How do you grip a protein surface where greasy methionine and phenylalanine side chains lie among charged arginine and glutamate? A binder has to cover the oily parts without stranding polar groups away from water. That was the problem posed by a mostly helical site on a DUF2007 domain-containing protein from Methanomicrobiales.

The target sequence: MTTTSDTVLVIATEYLGPAAITLLERQTKFHMNGLTFRDLEPSHCADLSKWVGIASAMFIEQDQAQELADKIKRVGI

The starting minibinder, 69 residues long: EDFVLEAFRKFFKKNPESILVIDVIFDPDEDAYTLKHGGNEFEIYKNSKLSAEKISQASSIEELIELIR

The predicted pose of the binder on its target:
């Protein structure tokens, strides 16, 4: 478990609640060459933010999904 | 045009626990969602008004799977 993955999970949980970990694991697995979410590094956060922004729009309002994506992206800076 | 996204949002708002058992992934190369549940897999094109209509009508996971089958 990396510090990056822990930080991103805390952020996503504020928006998505208990579903956050499931959503994050799906994005790294299917869109990031089978990356295990718990191995997330700062360099992955830009790509992950894109996929989370798309996926979370199914569960929360579009402006909240964009805000979540922006926060995840910033973790990798 | 992604008619399906709003339909999924309405479905998951009515069925919040479904996120844990229905695997929905967007494939940008196909402009389609892959939906997986119970060993079944469905491809749902984002611009399909028919599919969006079906998803919007569903009130449960079982109904969703039957309508999109």
């Amino acid at each position: 478990m990396t510090t990056t993955s822990d930080t991103v999970l805390v952020i996503a949980t504020e928006y998505l609640g208990p579903a956050a970990i499931t959503l994050l694991e799906r994005q790294t697995k299917f869109h990031m060459n089978g990356l295990t979410f718990r191995d997330l590094e700062p360099s992955h956060c830009a790509d992950l933010s894109k996929w989370v922004g798309i996926a979370s729009a199914m569960f929360i309002e579009q402006d909240q999904a964009q805000e979540l994506a922006d926060k995840i992206k910033r973790v990798g800076i | 045009e992604d008619f399906v996204l709003e339909a999924f949002r309405k479905f998951f708002k009515k069925n919040p626990e479904s996120i844990l058992v229905i695997d929905v992934i967007f494939d940008p190369d196909e402009d389609a969602y892959t939906l997986k549940h119970g060993g079944n897999e469905f491809e749902i094109y984002k611009n399909s008004k028919l599919s969006a209509e079906k998803i919007s009508q569903a009130s449960s996971i079982e109904e969703l799977i039957e309508l999109i089958r």

Every structure and binding effect here was predicted by computer, and none was measured. Residues belong to the binder unless marked as the target's.

At the start, the binder's first helix lay against target M58, while its first strand ran past target R26, F30 and H31. A script chose the substitutions, building each variant on the best design so far, the template.

The first variant combined I19M, K46L and S59K. In the second helix, I19 touched target A19 and F59 and made a backbone hydrogen bond to target R26; the two loop positions had no lasting contacts. In terms of predicted binding, the trio made the binder far superior to the start, and it became the template. M19 kept both packing partners and reached target L16, while L20 met target P18 and R9 engaged target I60. Several links to target R26 disappeared, including D23's salt bridge. Flexible methionine may have fitted this nonpolar patch better, though it was not tested alone.

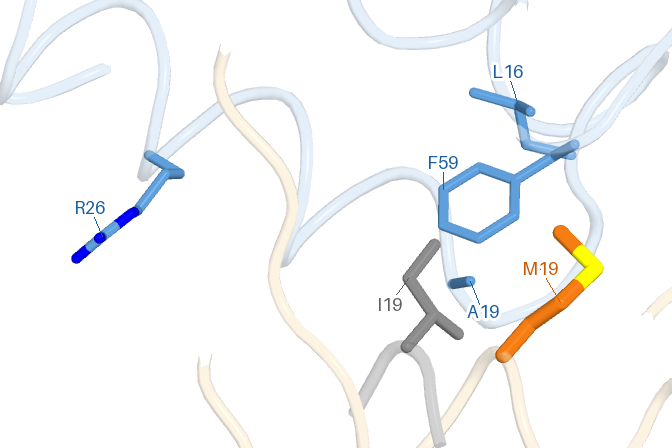
I19M, with the old side chain in gray, the new one in orange, and target L16, A19, R26 and F59 in blue. In every panel, a dashed line is a polar contact in that particular model; a bond that most other predictions lack is treated as absent in the text.

Next came F12V, I25Y and E41V. F12 had rested on target F59 and I25 on target R26 and F30, while E41 paired with that arginine. Our calculations indicated that the set strongly disfavored complex formation. No reliable pose emerged, but lost aromatic packing, a missing charge or crowding by tyrosine could each have contributed.

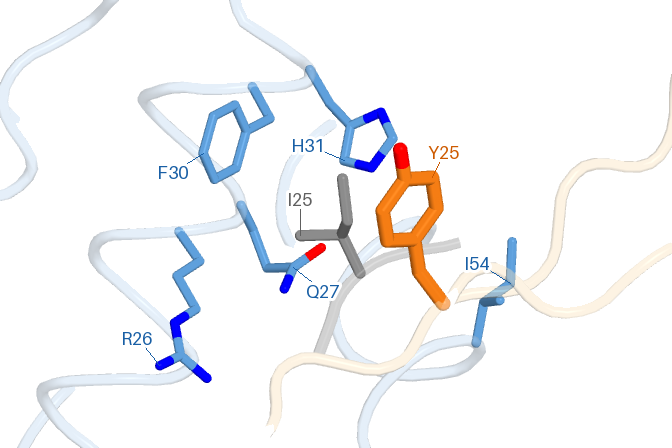
I25Y beside target R26, Q27, F30 and H31.

I25V and T34I changed two strand positions: I25 lay against target R26 and F30, and T34 grazed the arginine. Due to this pair, the modelled interaction was reinforced, and both were kept. V25 added target Q27 and H31, I34 met target F30, and D23 regained its salt bridge, although L35 left target M58. A smaller valine perhaps let the strand settle while isoleucine helped cover the aromatic ring.

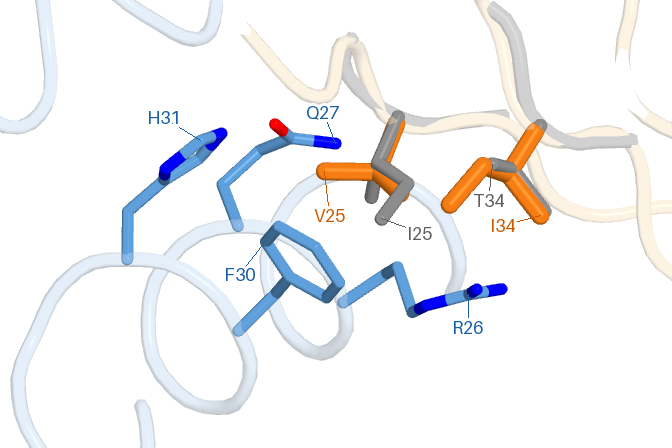
I25V and T34I with target R26, Q27, F30 and H31.

F8V, K36S and Q57N followed. F8 had touched target M58, K36 had touched target R26, and Q57 had no steady partner. From what the model said, the combination likely diminished binding. V8 still reached the methionine, but R9 lost its backbone hydrogen bond to it, and S36 only brushed the arginine. A subtle shift of the first helix may have been responsible.

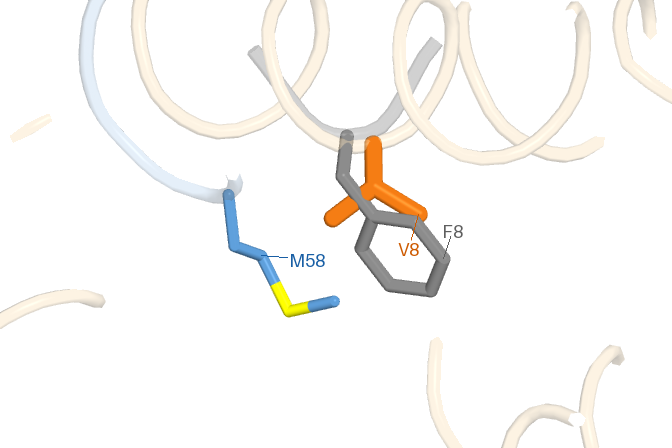
F8V next to target M58.

Another variant paired F8L with Y33E. Both original rings contacted target M58, and Y33 also lay against target I54 and hydrogen-bonded to its backbone. For binding the target, the pair presumably made the binder far inferior to the template, with no dependable pose predicted. Glutamate is costly to bury, so it probably suited these nonpolar neighbors poorly.

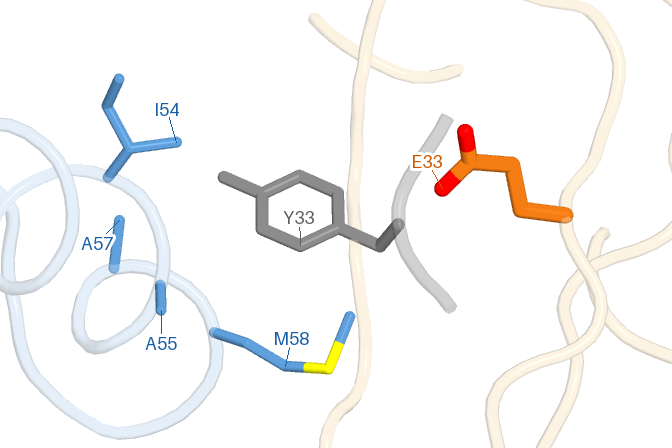
Y33E laid onto the template's pose, near target I54 and M58.

L5E, F8N and L20F altered two residues resting on target M58 and, at position 20, one touching target P18 and A19. The calculations indicated that they heavily disfavored association, leaving the binder's placement uncertain. A charge beside the methionine or a bulky ring against the proline might explain it.

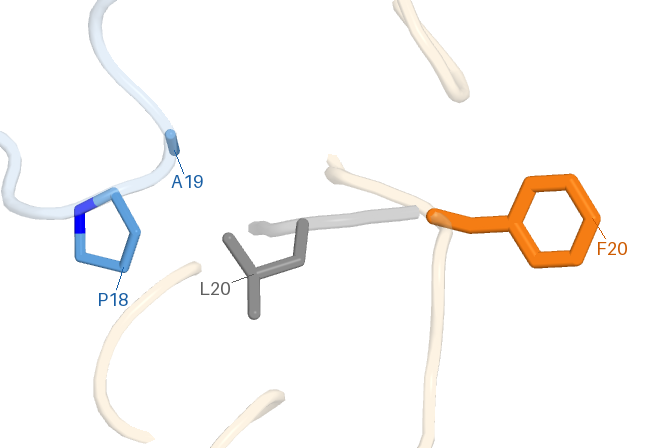
L20F overlaid on the template's pose, with target P18 and A19.

R9I and D23V replaced two charged residues. R9 had stretched along target A57 through E61, bonding to the backbone and pairing with the glutamate; D23 touched target T22 and paired with target R26. With these substitutions, the predicted interaction was severely undermined. No convincing complex formed, plausibly because neither new side chain could make a salt bridge.

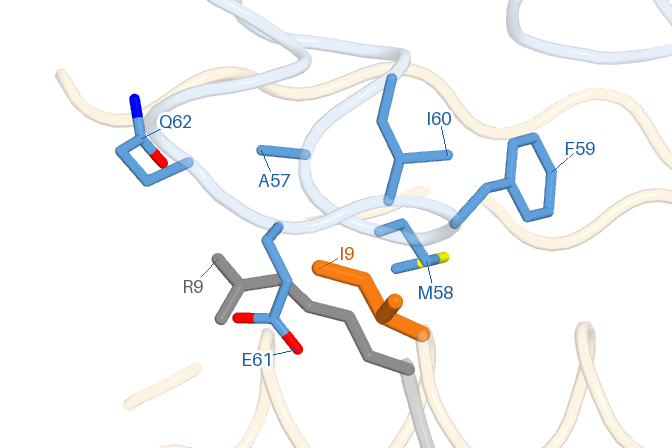
R9I laid onto the template's pose, alongside target A57 through Q62.

V24A and D27F both fell in the first strand, where V24 contacted target M58 and F59, and D27 contacted target F30. According to the model, they likely diminished binding greatly. A24 retained a backbone hydrogen bond to target Q27 but lost the methionine. F27 added target H31, while I34 lost target F30 and R9 lost its backbone bond to target M58. Alanine may have left a hollow that the new ring could not make up for.

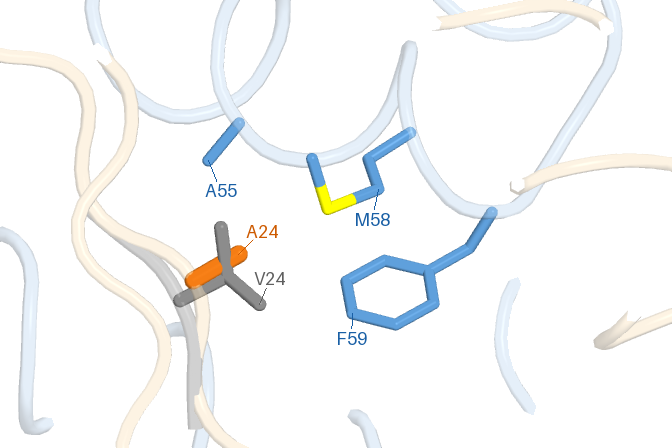
V24A facing target A55, M58 and F59.

Then came L5I, V24W and P28V. L5 and V24 shared target M58, and P28 leaned on target W51. In terms of expected binding, these left the variant far inferior to the template. With no trustworthy pose, one guess is that tryptophan overfilled the space valine had occupied.

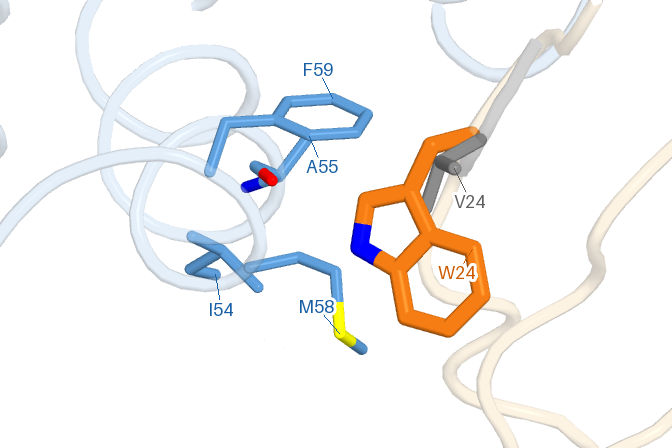
V24W among target I54, A55, M58 and F59.

M19L, I22N and E41W changed two residues touching target F59, plus the glutamate paired with target R26. Our calculations indicated that complex formation was strongly disfavored, and they settled on no clear arrangement. Asparagine probably made a poor cover for phenylalanine, and tryptophan could not replace the negative charge.

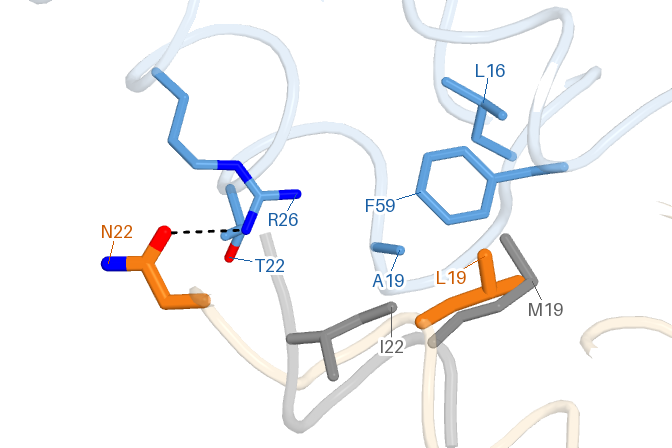
M19L and I22N with target L16, A19, T22, R26 and F59.

R9F, D23W and V25L revisited the salt bridges to target E61 and R26, along with the valine beside target F30 and H31. Owing to these changes, the computed interaction was badly undermined and its geometry became uncertain. Large aromatic surfaces were apparently no substitute for paired charges, though leucine may also have fitted poorly.

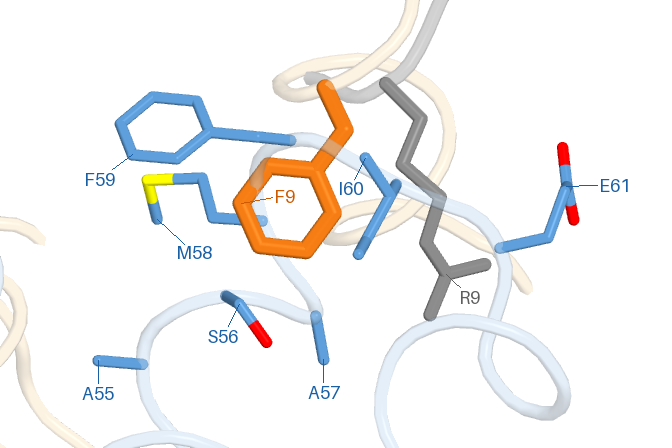
R9F superimposed on the template's pose, near target A55 through E61.

The next variant carried L20M, V24G and V25T. L20 had covered target P18 and A19, V24 target M58 and F59, and V25 the patch around target F30. The model suggested that binding likely fell sharply, and it offered no reliable pose. Glycine removes packing and loosens strands, while threonine puts a hydroxyl in place of a methyl; either could have hurt.

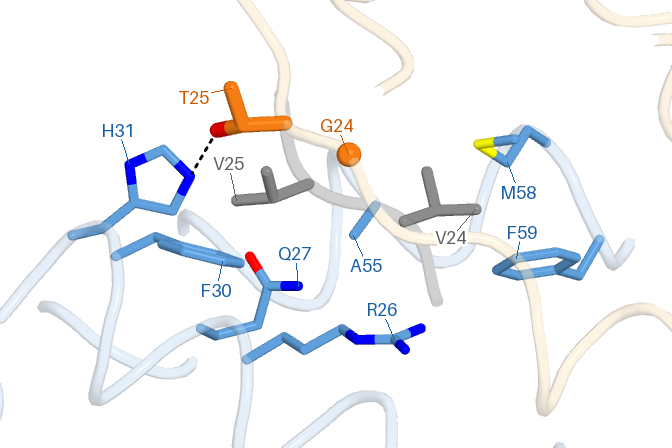
V25T and V24G near target Q27, F30, H31, M58 and F59.

V25M and D27W, at two positions touching target F30, arrived with I44V, whose isoleucine skimmed target M58. As a partner for the target, this variant was predicted to be far inferior to the template. It could not be placed with confidence, perhaps because two larger side chains crowded the first strand.

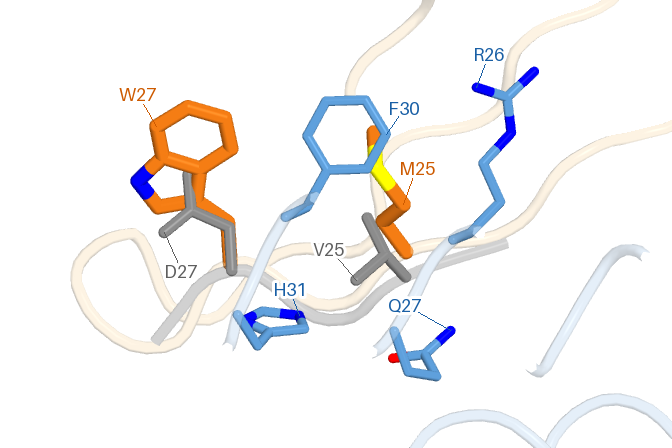
V25M and D27W beside target R26, Q27, F30 and H31.

I22W and Y33F changed a loop residue on target F59 and the tyrosine bonded to target I54's backbone. By our calculations, they strongly disfavored the complex. F33 preserved the ring's packing but lacked the hydrogen bond. W22 left the phenylalanine and just grazed target T22, and D23 lost its contacts. Together these losses seemingly outweighed a new salt bridge from K13 to target E61.

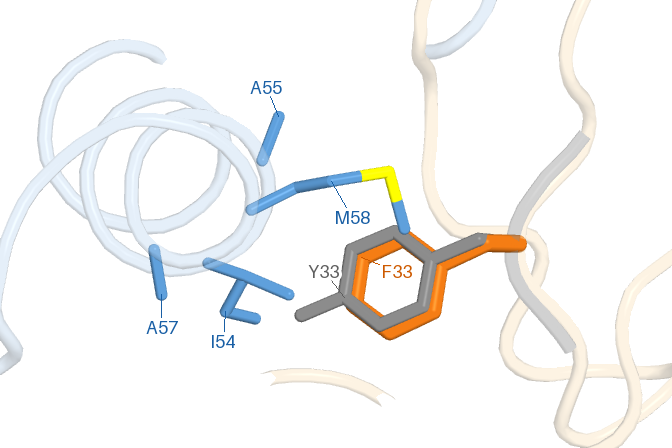
Y33F with target I54, A55, A57 and M58.

F26L, D27T and K36E came next. F26 had packed against target I54 and made a backbone hydrogen bond to target H31; D27 touched target F30, and K36 target R26. Due to the three substitutions, the modelled interaction was greatly undermined. No firm pose remained to inspect, but removing the ring may have unsettled the strand.

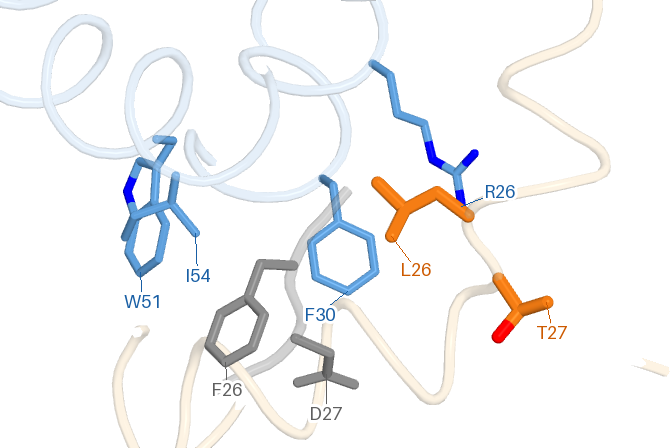
F26L and D27T laid onto the template's pose, near target R26, F30, W51 and I54.

F8S, K36S and H37Y replaced the ring on target M58, the lysine on target R26 and a histidine without steady contacts. From what the model said, they likely enhanced binding, and all three joined the template. S8 still touched the methionine and now hydrogen-bonded to its backbone. S36 only brushed the arginine, Y37 found no partner, and R9 lost some packing against target A57. Since K36S had also appeared in a losing variant, the new hydrogen bond is an attractive, though unproven, explanation.

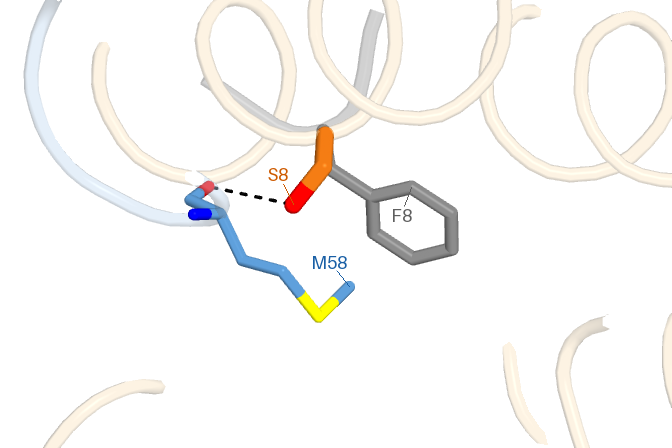
F8S next to target M58.

V4L, E62D and E66S involved helical positions with no persistent target contact. In terms of predicted binding, they made the binder inferior to the template. The new residues stayed off the target, while L35 reached target M58 and S36 bonded to target R26. Those gains did not explain the decline.

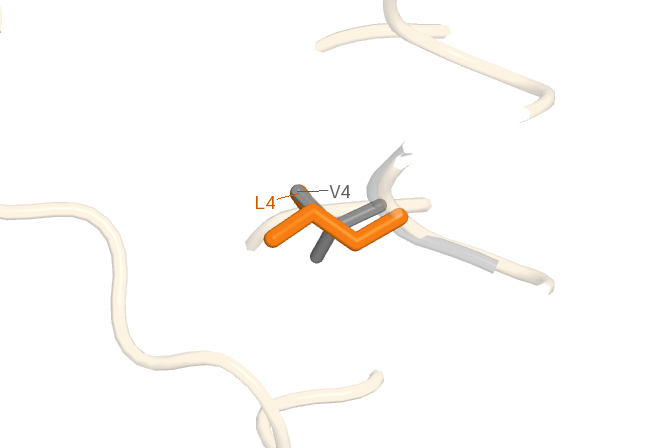
V4L, with no target residue close enough to draw.

V4L and E66S were also tried with V21L, again at positions lacking a regular partner on the target. Our calculations indicated that this set disfavored complex formation. The contacts were unchanged and offered no reason.

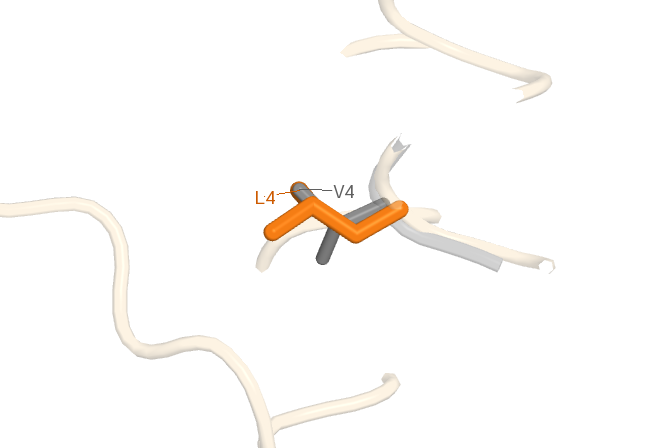
V4L in this variant, with no target residue within drawing range.

V4L, S56A and L64F likewise changed helical residues that had no stable hold on the target. With this trio, the computed interaction was severely undermined. L35 gained target M58, while R9 lost its backbone bond to that residue. Altered packing within the binder may have shifted the first helix, but V4L was never isolated as the cause.

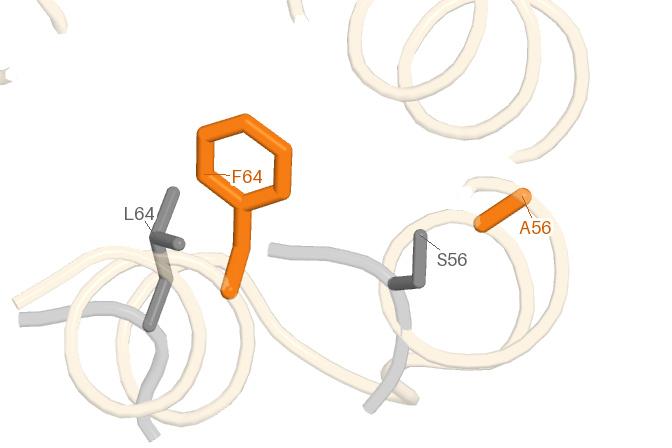
L64F and S56A, with no target residue near enough to show.

The best design overall was therefore the template carrying F8S, I19M, I25V, T34I, K36S, H37Y, K46L and S59K. It was predicted to bind far better than the start, with a confidently modelled interface.

Its sequence: EDFVLEASRKFFKKNPESMLVIDVVFDPDEDAYILSYGGNEFEIYLNSKLSAEKISQAKSIEELIELIR

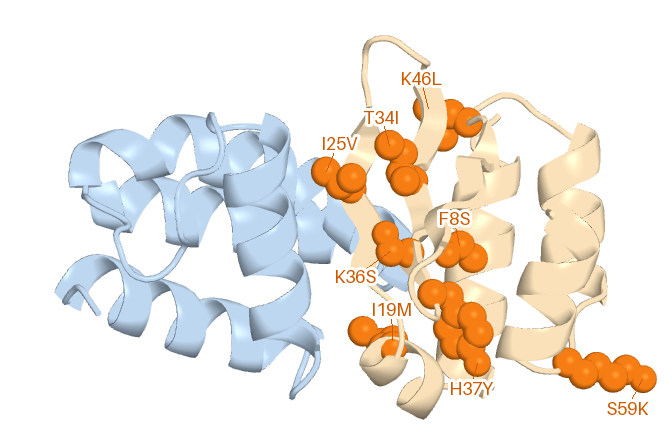
The final complex, with the target pale blue, the binder pale orange, and side chains that differ from the start as orange spheres.

What did this target want? The predictions favored closely fitted nonpolar cover. L5, F12, I22, V24 and Y33 surrounded target M58 and F59, while M19 and L20 covered the area around target A19. Compact V25 and branched I34 met target F30, with F26 on target I54 and P28 on target W51.

They also favored specific polar partners: positive R9 for target E61, negative D23 and E41 for target R26, hydroxyl-bearing S8 and Y33 near the target's backbone, and backbone hydrogen bonds from V24 and F26 to target Q27 and H31.

Because substitutions came in groups, lessons about single positions remain inferences. Still, the predictions argued against trading salt bridges for hydrophobic side chains, resizing the valines at 24 and 25, putting charge against the greasy patch, or assuming that positions outside the interface are free to change.